The target is a DUF2835 family protein from Alteromonadaceae.

Target sequence: MSQTYFFSLDVSIQECEQLYTGLHHTVTATAHNGLRVQLPSANLRKFIKPNGIKGVFCMIVDSHNKIQSFQQVK

Starting minibinder sequence: GPPLGELVPPSDEERIEEYRRDPRRARRKFELMIRFMDENGLYASEDESEEAAALRAALVHRAAERLLRAEE

The two are predicted to dock like this:
Amino acid sequence: MSQTYFFSLDVSIQECEQLYTGLHHTVTATAHNGLRVQLPSANLRKFIKPNGIKGVFCMIVDSHNKIQSFQQVK
Amino acid sequence: GPPLGELVPPSDEERIEEYRRDPRRARRKFELMIRFMDENGLYASEDESEEAAALRAALVHRAAERLLRAEE
């Protein structure tokens, strides 16, 4: 059974640099339900813009903690 | 004309090695990459295939390298 998480990100462009270079493998975010989740940098790279990564995201994870879906919704 | 080579995005290992060898150059290339993407509207799209995303990433990476070399 899968789990759905919504979370807001506000990652600075300076931190995006570290995500892009692979020096930082994850970003920790707090989901809207209060749980802390670790987000792989590879899933975030395509959302990098000049002002960083800003928005609301939806992540769907299966029962084995495999990410099935990772999308920006706002 | 025919393709002169394979256009693929860098691997994680290649990104890490590039940064390790010359962090200042790698940071400048990242800045040029972001500027190139912004100026040309090369952002991820909702309906984008995995192949299209890889091609876009590869194009942006190559463009940033060209721009960086022009500064050097």

All structures and binding effects described here were computed, and none was measured.

## Step 1: R15H

For the R15H variant, the predicted strength of binding shrank sharply. In the binder's first helix, R15 had rested against target Y20, T21 and R45, despite sharing a positive charge with R45. With histidine, no reliable binding arrangement emerged, perhaps because the shorter side chain could not span this patch. The starting design was kept.

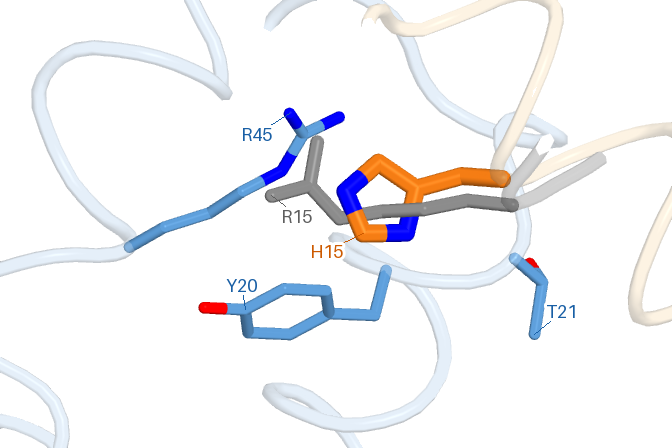
R15H beside target Y20, T21 and R45, with the old side chain in gray, the new one in orange and target residues in blue. Throughout, dashed lines are the polar contacts of just the one model drawn; the text counts only contacts that most of the models share.

## Step 2: I16F

The I16F variant's predicted engagement with the target intensified greatly. Isoleucine at this first-helix position had touched only target G22. Phenylalanine reached both G22 and L23, and its backbone formed a hydrogen bond with that of target T21. Elsewhere, binder Y43 gained contact with target P50.

Glycine leaves the backbone exposed, so a broad, flat ring plausibly covered this target loop better than a branched side chain. I16F was carried forward.

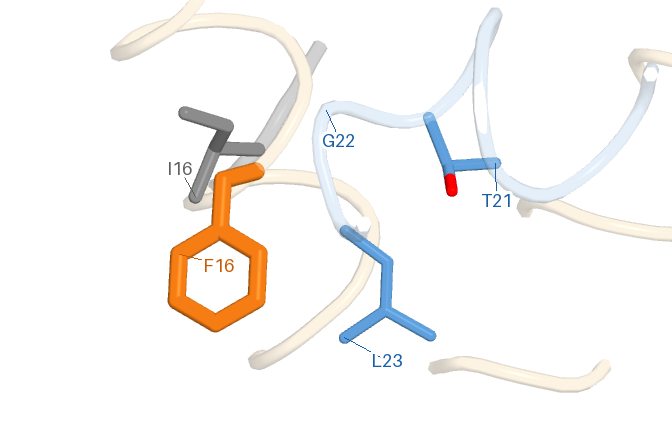
I16F beside target T21, G22 and L23.

## Step 3: F16M

After F16M, the computed affinity was lower than that of the best design so far. Methionine still met target G22 but lost the L23 contact and the backbone hydrogen bond to T21. A salt bridge between binder R27 and target E17 also disappeared. A flexible hydrophobic chain seemed a poor substitute for the ring, and F16 stayed.

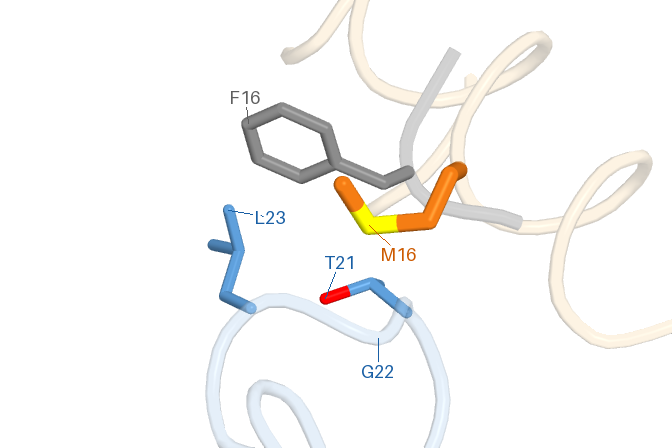
F16M with target T21, G22 and L23.

## Step 4: R27S/F30Y/D38R

The R27S/F30Y/D38R replacements were predicted to leave the binder far less able to bind the target, and were dropped. All lay in the second helix, where R27 had paired with target E17, D38 had touched target P50, and F30 had nestled among target I13, C16, E17, Y20 and I48.

The variant could not be placed with confidence. Removing a salt bridge or pushing a hydroxyl into a largely nonpolar pocket could each have been costly, but the three effects could not be separated.

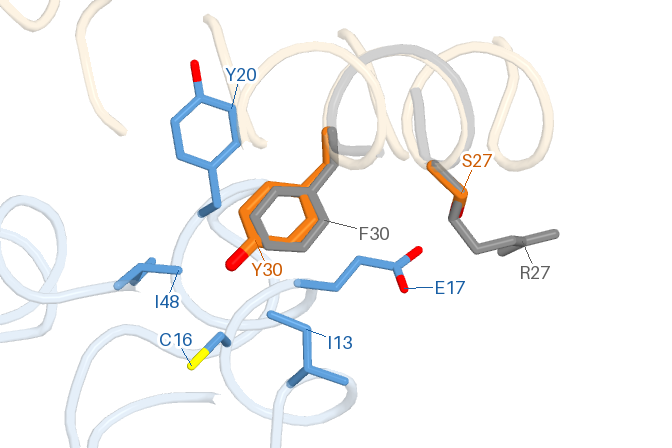
F30Y and R27S near target I13, C16, E17, Y20 and I48, with the variant overlaid on the earlier design.

## Step 5: R15I

The modelled consequence of R15I was greatly weakened binding. Isoleucine still touched target Y20 and T21, but lacked arginine's hydrogen bond to the Y20 backbone and its contact with target R45. Nearby, binder Y19 traded target L23 for E17 and Y20, while binder F16 and F30 lost target G22 and C16, respectively.

Arginine's reach and hydrogen bonding apparently outweighed any repulsion from target R45, a reading that also fitted the histidine result. R15 was retained.

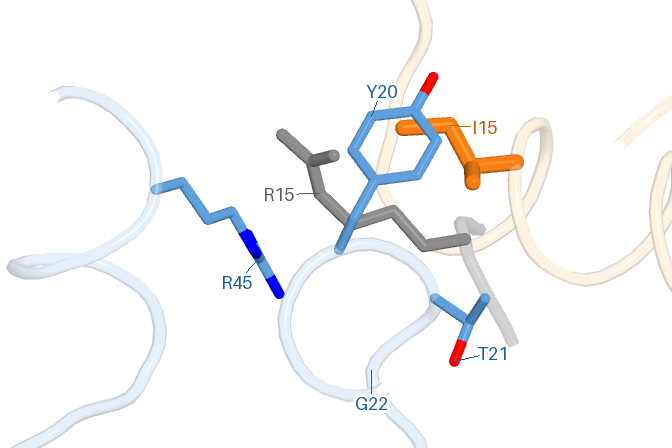
R15I beside target Y20, T21, G22 and R45.

## Step 6: S11G/D12S/H61D

With S11G/D12S/H61D, predicted binding weakened severely, and no dependable complex was found. Binder S11, in a loop, had made no lasting target contact. D12 in the first helix had formed a salt bridge with target R45, and H61 in the third had hydrogen-bonded to target Y20. Disrupting these polar interactions was a plausible cause, although glycine might also have loosened the start of the first helix. None of the replacements was kept.

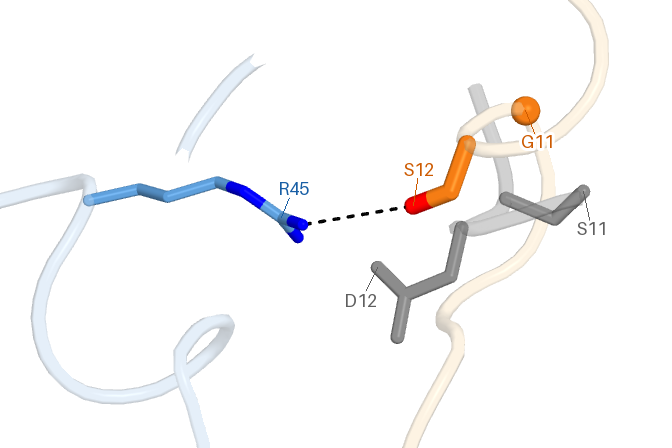
D12S and S11G shown with target R45.

## Step 7: F16V/H61F

For the F16V/H61F variant, the computed strength of binding shrank. Valine preserved the backbone hydrogen bond to target T21 and the G22 contact but fell short of L23. Phenylalanine at binder position 61 lacked histidine's hydrogen-bonding nitrogens and only grazed target Y20. Binder R27 also lost its salt bridge to target E17.

Either replacement could have been responsible, and both were discarded. Valine did resemble isoleucine and methionine in missing target L23.

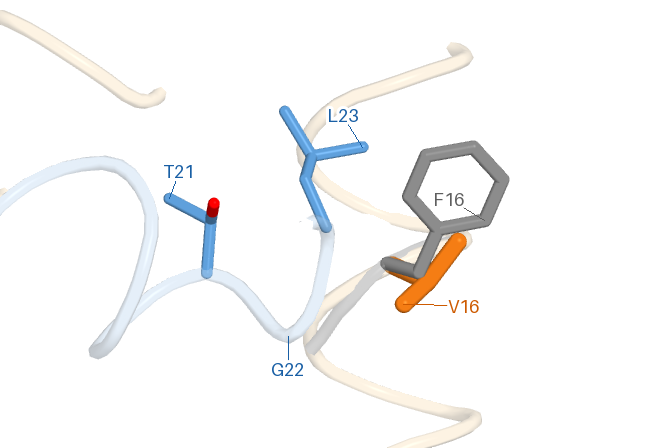
F16V beside target T21, G22 and L23.

## Step 8: I34A/Y43E

The I34A/Y43E variant's modelled engagement with the target faded badly, leaving no trustworthy placement. Binder I34, in the second helix, had leaned on target P50, while Y43 in the following loop had covered target K49 and P50. Both replacements removed nonpolar surface suited to a proline ring, and any attraction between glutamate and the target lysine apparently did not compensate. The pair was set aside.

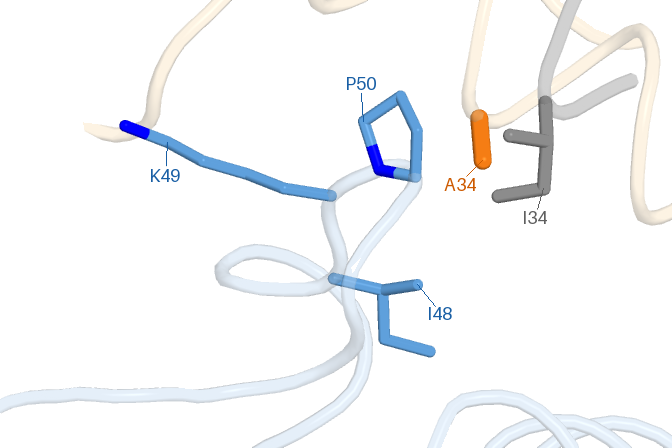
I34A near target I48, K49 and P50.

## Step 9: D12E/Y43F

After D12E/Y43F, the expected affinity was far lower, and the binder's position was uncertain. Both replacements were conservative: one lengthened the acid that had paired with target R45, and the other removed the hydroxyl from the ring beside target K49 and P50. The earlier contacts did not explain so large a loss or show which replacement caused it. Neither was kept.

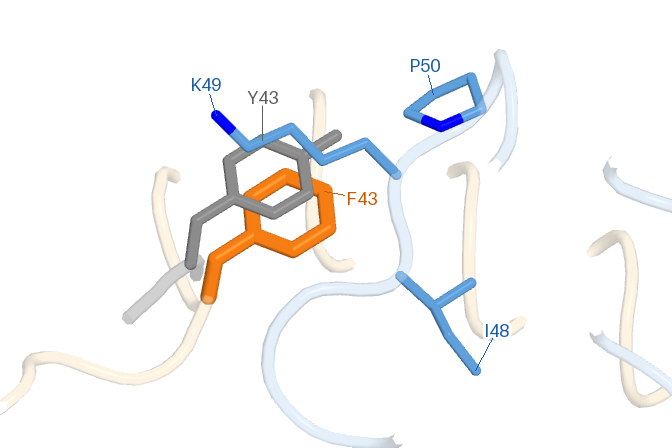
Y43F near target I48, K49 and P50.

## Step 10: D38Q/A52E

The D38Q/A52E replacements were predicted to leave the binder better able to bind the target. Glutamine in the second helix touched target P50 as aspartate had, and position 52 in the third helix had no stable target contact before or after.

The contacts therefore did not explain the gain. Glutamine favors helices more than aspartate does, which may have helped, but neither replacement was tried alone. Both joined I16F in the best design so far.

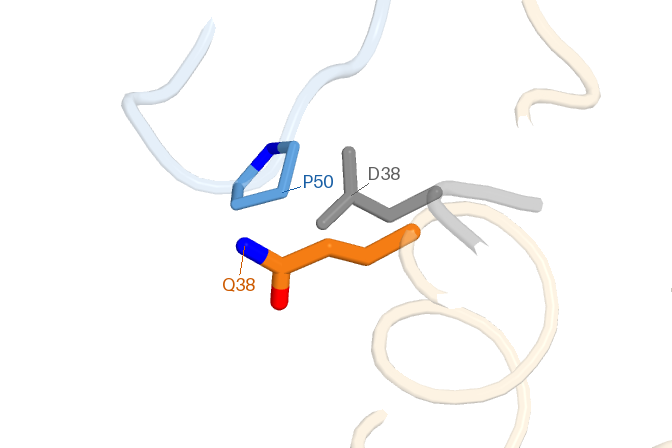
D38Q beside target P50.

## Step 11: D12V/E48Y

The computed consequence of D12V/E48Y was much weaker binding, with no convincing complex. Valine could not form the salt bridge that binder D12 had made with target R45. In a binder loop, tyrosine replaced an acid that had only brushed target K46. Removing negative charge opposite these basic residues was a plausible cause, though the share of each replacement was unknown. Both were dropped.

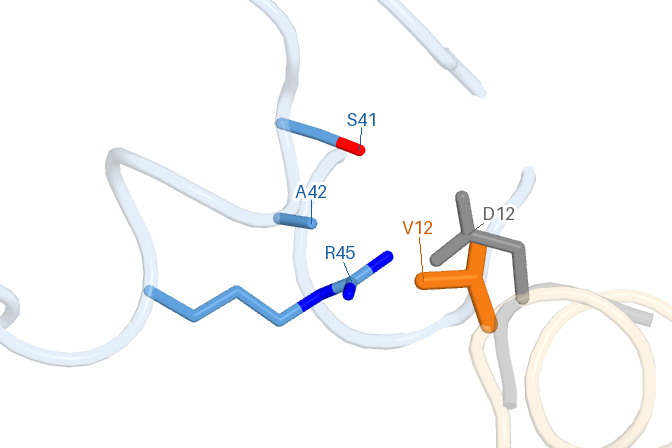
D12V near target S41, A42 and R45, with the variant overlaid on the earlier design.

## Step 12: R15V/Y19D

With R15V/Y19D, modelled binding weakened greatly. Valine held none of arginine's contacts with target Y20, T21 and R45. Further along the first helix, Y19 had lain against target T21 and L23, whereas aspartate merely skimmed Y20 and T21.

The binder shifted, losing the D12 salt bridge and the F16 backbone hydrogen bond and bringing its E31 near the like-charged target E17. New contacts from binder A26 and K29 to target T21 and Y20 apparently did not make up for this, and the variant was rejected.

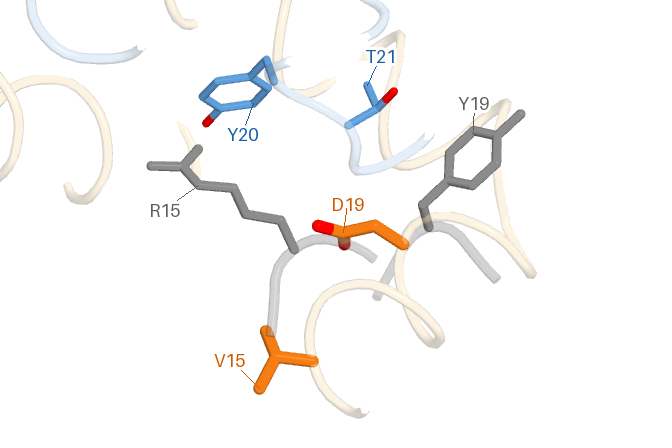
R15V and Y19D near target Y20 and T21, with the old binder overlaid on the new arrangement.

## Step 13: E31R/M33Y/A44S

For the E31R/M33Y/A44S variant, the predicted strength of binding grew. In the second helix, tyrosine took over methionine's contact with target Y20, while position 31 remained without a steady partner. In the loop, S44 settled against target F47, where alanine had only brushed K46.

Binder D12 gained contact with target H25 and a hydrogen bond to target S41, and binder M37 reached target I48. Meanwhile, binder R15 lost its packing against target Y20 and T21, and binder R27 lost its salt bridge, suggesting that this charge pair was dispensable. Aromatic contact with target Y20 or less negative charge near target E17 may have helped, but no replacement was isolated. All three were carried forward.

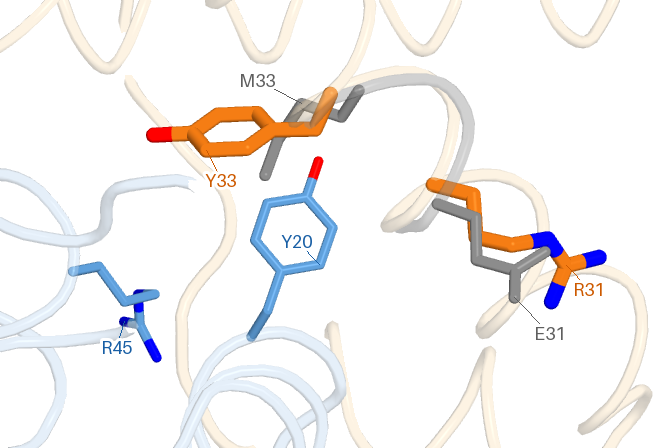
M33Y and E31R shown with target Y20 and R45.

## Step 14: A64K

The A64K variant's expected engagement with the target faded sharply, and it could not be positioned reliably. Binder A64, in the third helix, had made only glancing contact with target Y20. A long, charged side chain probably lacked room there, so light contact did not necessarily mean free space. Alanine stayed.

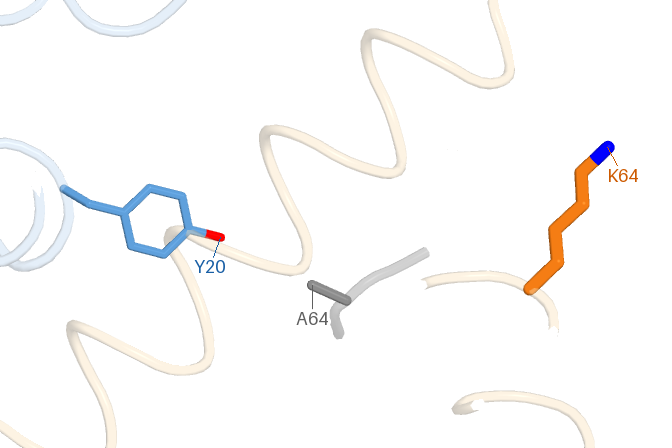
A64K beside target Y20, with the variant overlaid on the earlier design.

## Step 15: F30N

After F30N, the predicted affinity was far lower, with no credible bound arrangement. Binder F30 had reached from the second helix to target I13, C16, E17, Y20 and I48. A small polar amide would probably leave this pocket underfilled and be costly to shield from water. This single replacement pointed directly to the importance of F30, which was retained.

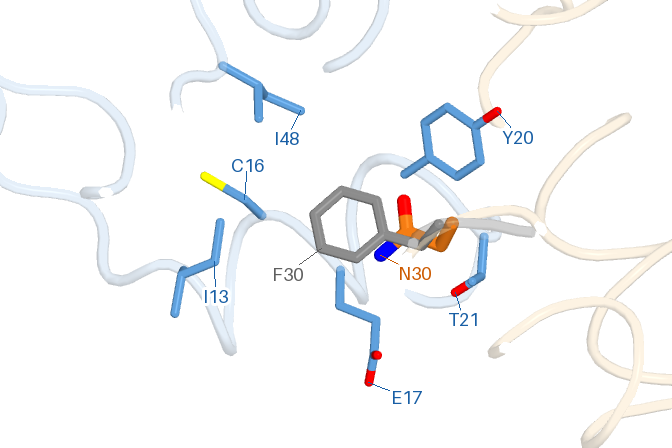
F30N among target I13, C16, E17, Y20, T21 and I48, with the variant overlaid on the earlier design.

## Step 16: E13Y

E13Y was predicted to leave the binder about as able to bind the target as before. Neither side chain at this first-helix position made persistent target contact, which probably explained why a large change in chemistry mattered so little. The best design so far remained unchanged.

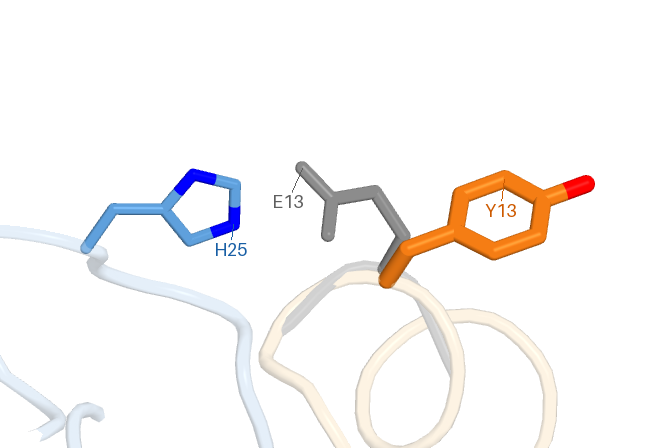
E13Y shown with target H25.

## Step 17: Y19N/R27K/R56K

The modelled consequence of Y19N/R27K/R56K was severely weakened binding. Asparagine hydrogen-bonded to the backbone of target Y20 and T21 but gave up tyrosine's contact with L23. Binder K27 still touched target E17, while K56 in the third helix lost arginine's hydrogen bond to the target K46 backbone.

The binder moved, bringing its L7 against target M59, N65 and I67. Its D12 lost target H25 and S41, and its R15 lost the bond to the target Y20 backbone. The new contacts seemed a poor exchange for the old ones, though no single replacement could be blamed. All were discarded.

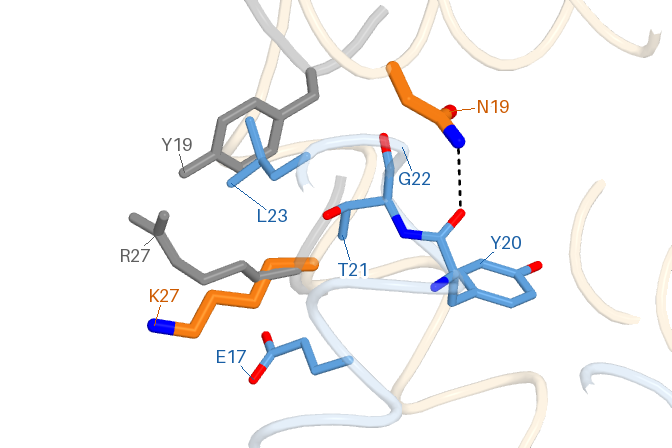
Y19N and R27K near target E17, Y20, T21, G22 and L23.

## Step 18: F30D

With F30D, computed binding weakened drastically, and no well-defined complex emerged. Aspartate removed the ring that had sat among target I13, C16, Y20 and I48, and would have put a negative charge near target E17. Because neutral asparagine had also fared very poorly, lost hydrophobic bulk was the simplest shared explanation. F30 stayed.

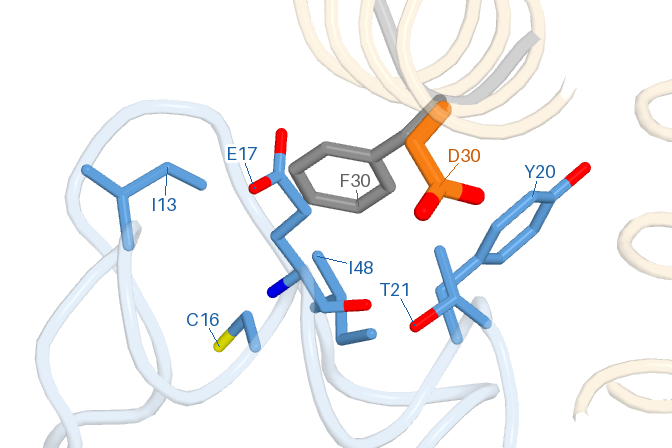
F30D among target I13, C16, E17, Y20, T21 and I48, with the variant overlaid on the earlier design.

## The final design and the target's preferences

The best design overall came from step 13 and carried I16F/E31R/M33Y/D38Q/A44S/A52E. It was predicted to bind far better than the starting design, and its interface was modelled with confidence.

Final sequence: GPPLGELVPPSDEERFEEYRRDPRRARRKFRLYIRFMQENGLYSSEDESEEEAALRAALVHRAAERLLRAEE

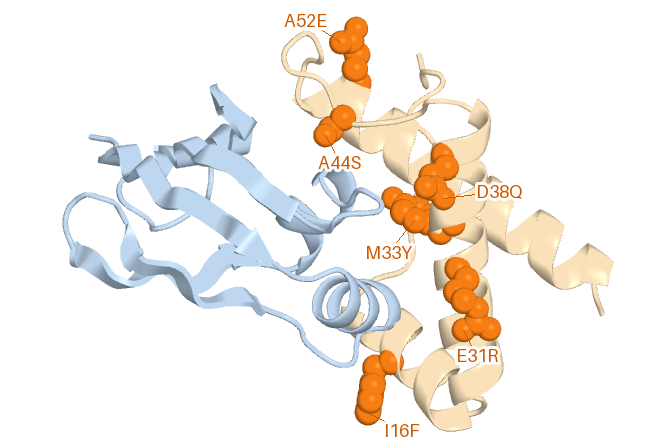
The whole final complex, with the target in pale blue, the binder in pale orange and side chains that differ from the start as orange spheres.

The predictions most clearly favored three binder residues: F30 in the pocket formed by target I13, C16, E17, Y20 and I48; F16 across target G22 and L23; and R15 reaching the target Y20 backbone alongside R45. Position 64 appeared to need a small side chain.

With less certainty, because the evidence came from combined replacements, they favored binder D12 opposite target R45, Y19 against target T21 and L23, and I34 and Y43 around target P50. The same caution applied to binder Y33 and H61 beside target Y20, and to R56 bonding with the target K46 backbone. Binder E50 hydrogen-bonded to target S69 and the F70 backbone in the final model but was never varied. D38Q/A52E and E31R/M33Y/A44S were supported only as sets.

The predictions argued against small polar or acidic residues at binder position 30, aliphatic ones at 16, shorter side chains at 15 and lysine at 64. Overall, they favored aromatic cover of the target's nonpolar patches, held in place by well-positioned polar contacts around target Y20 and R45.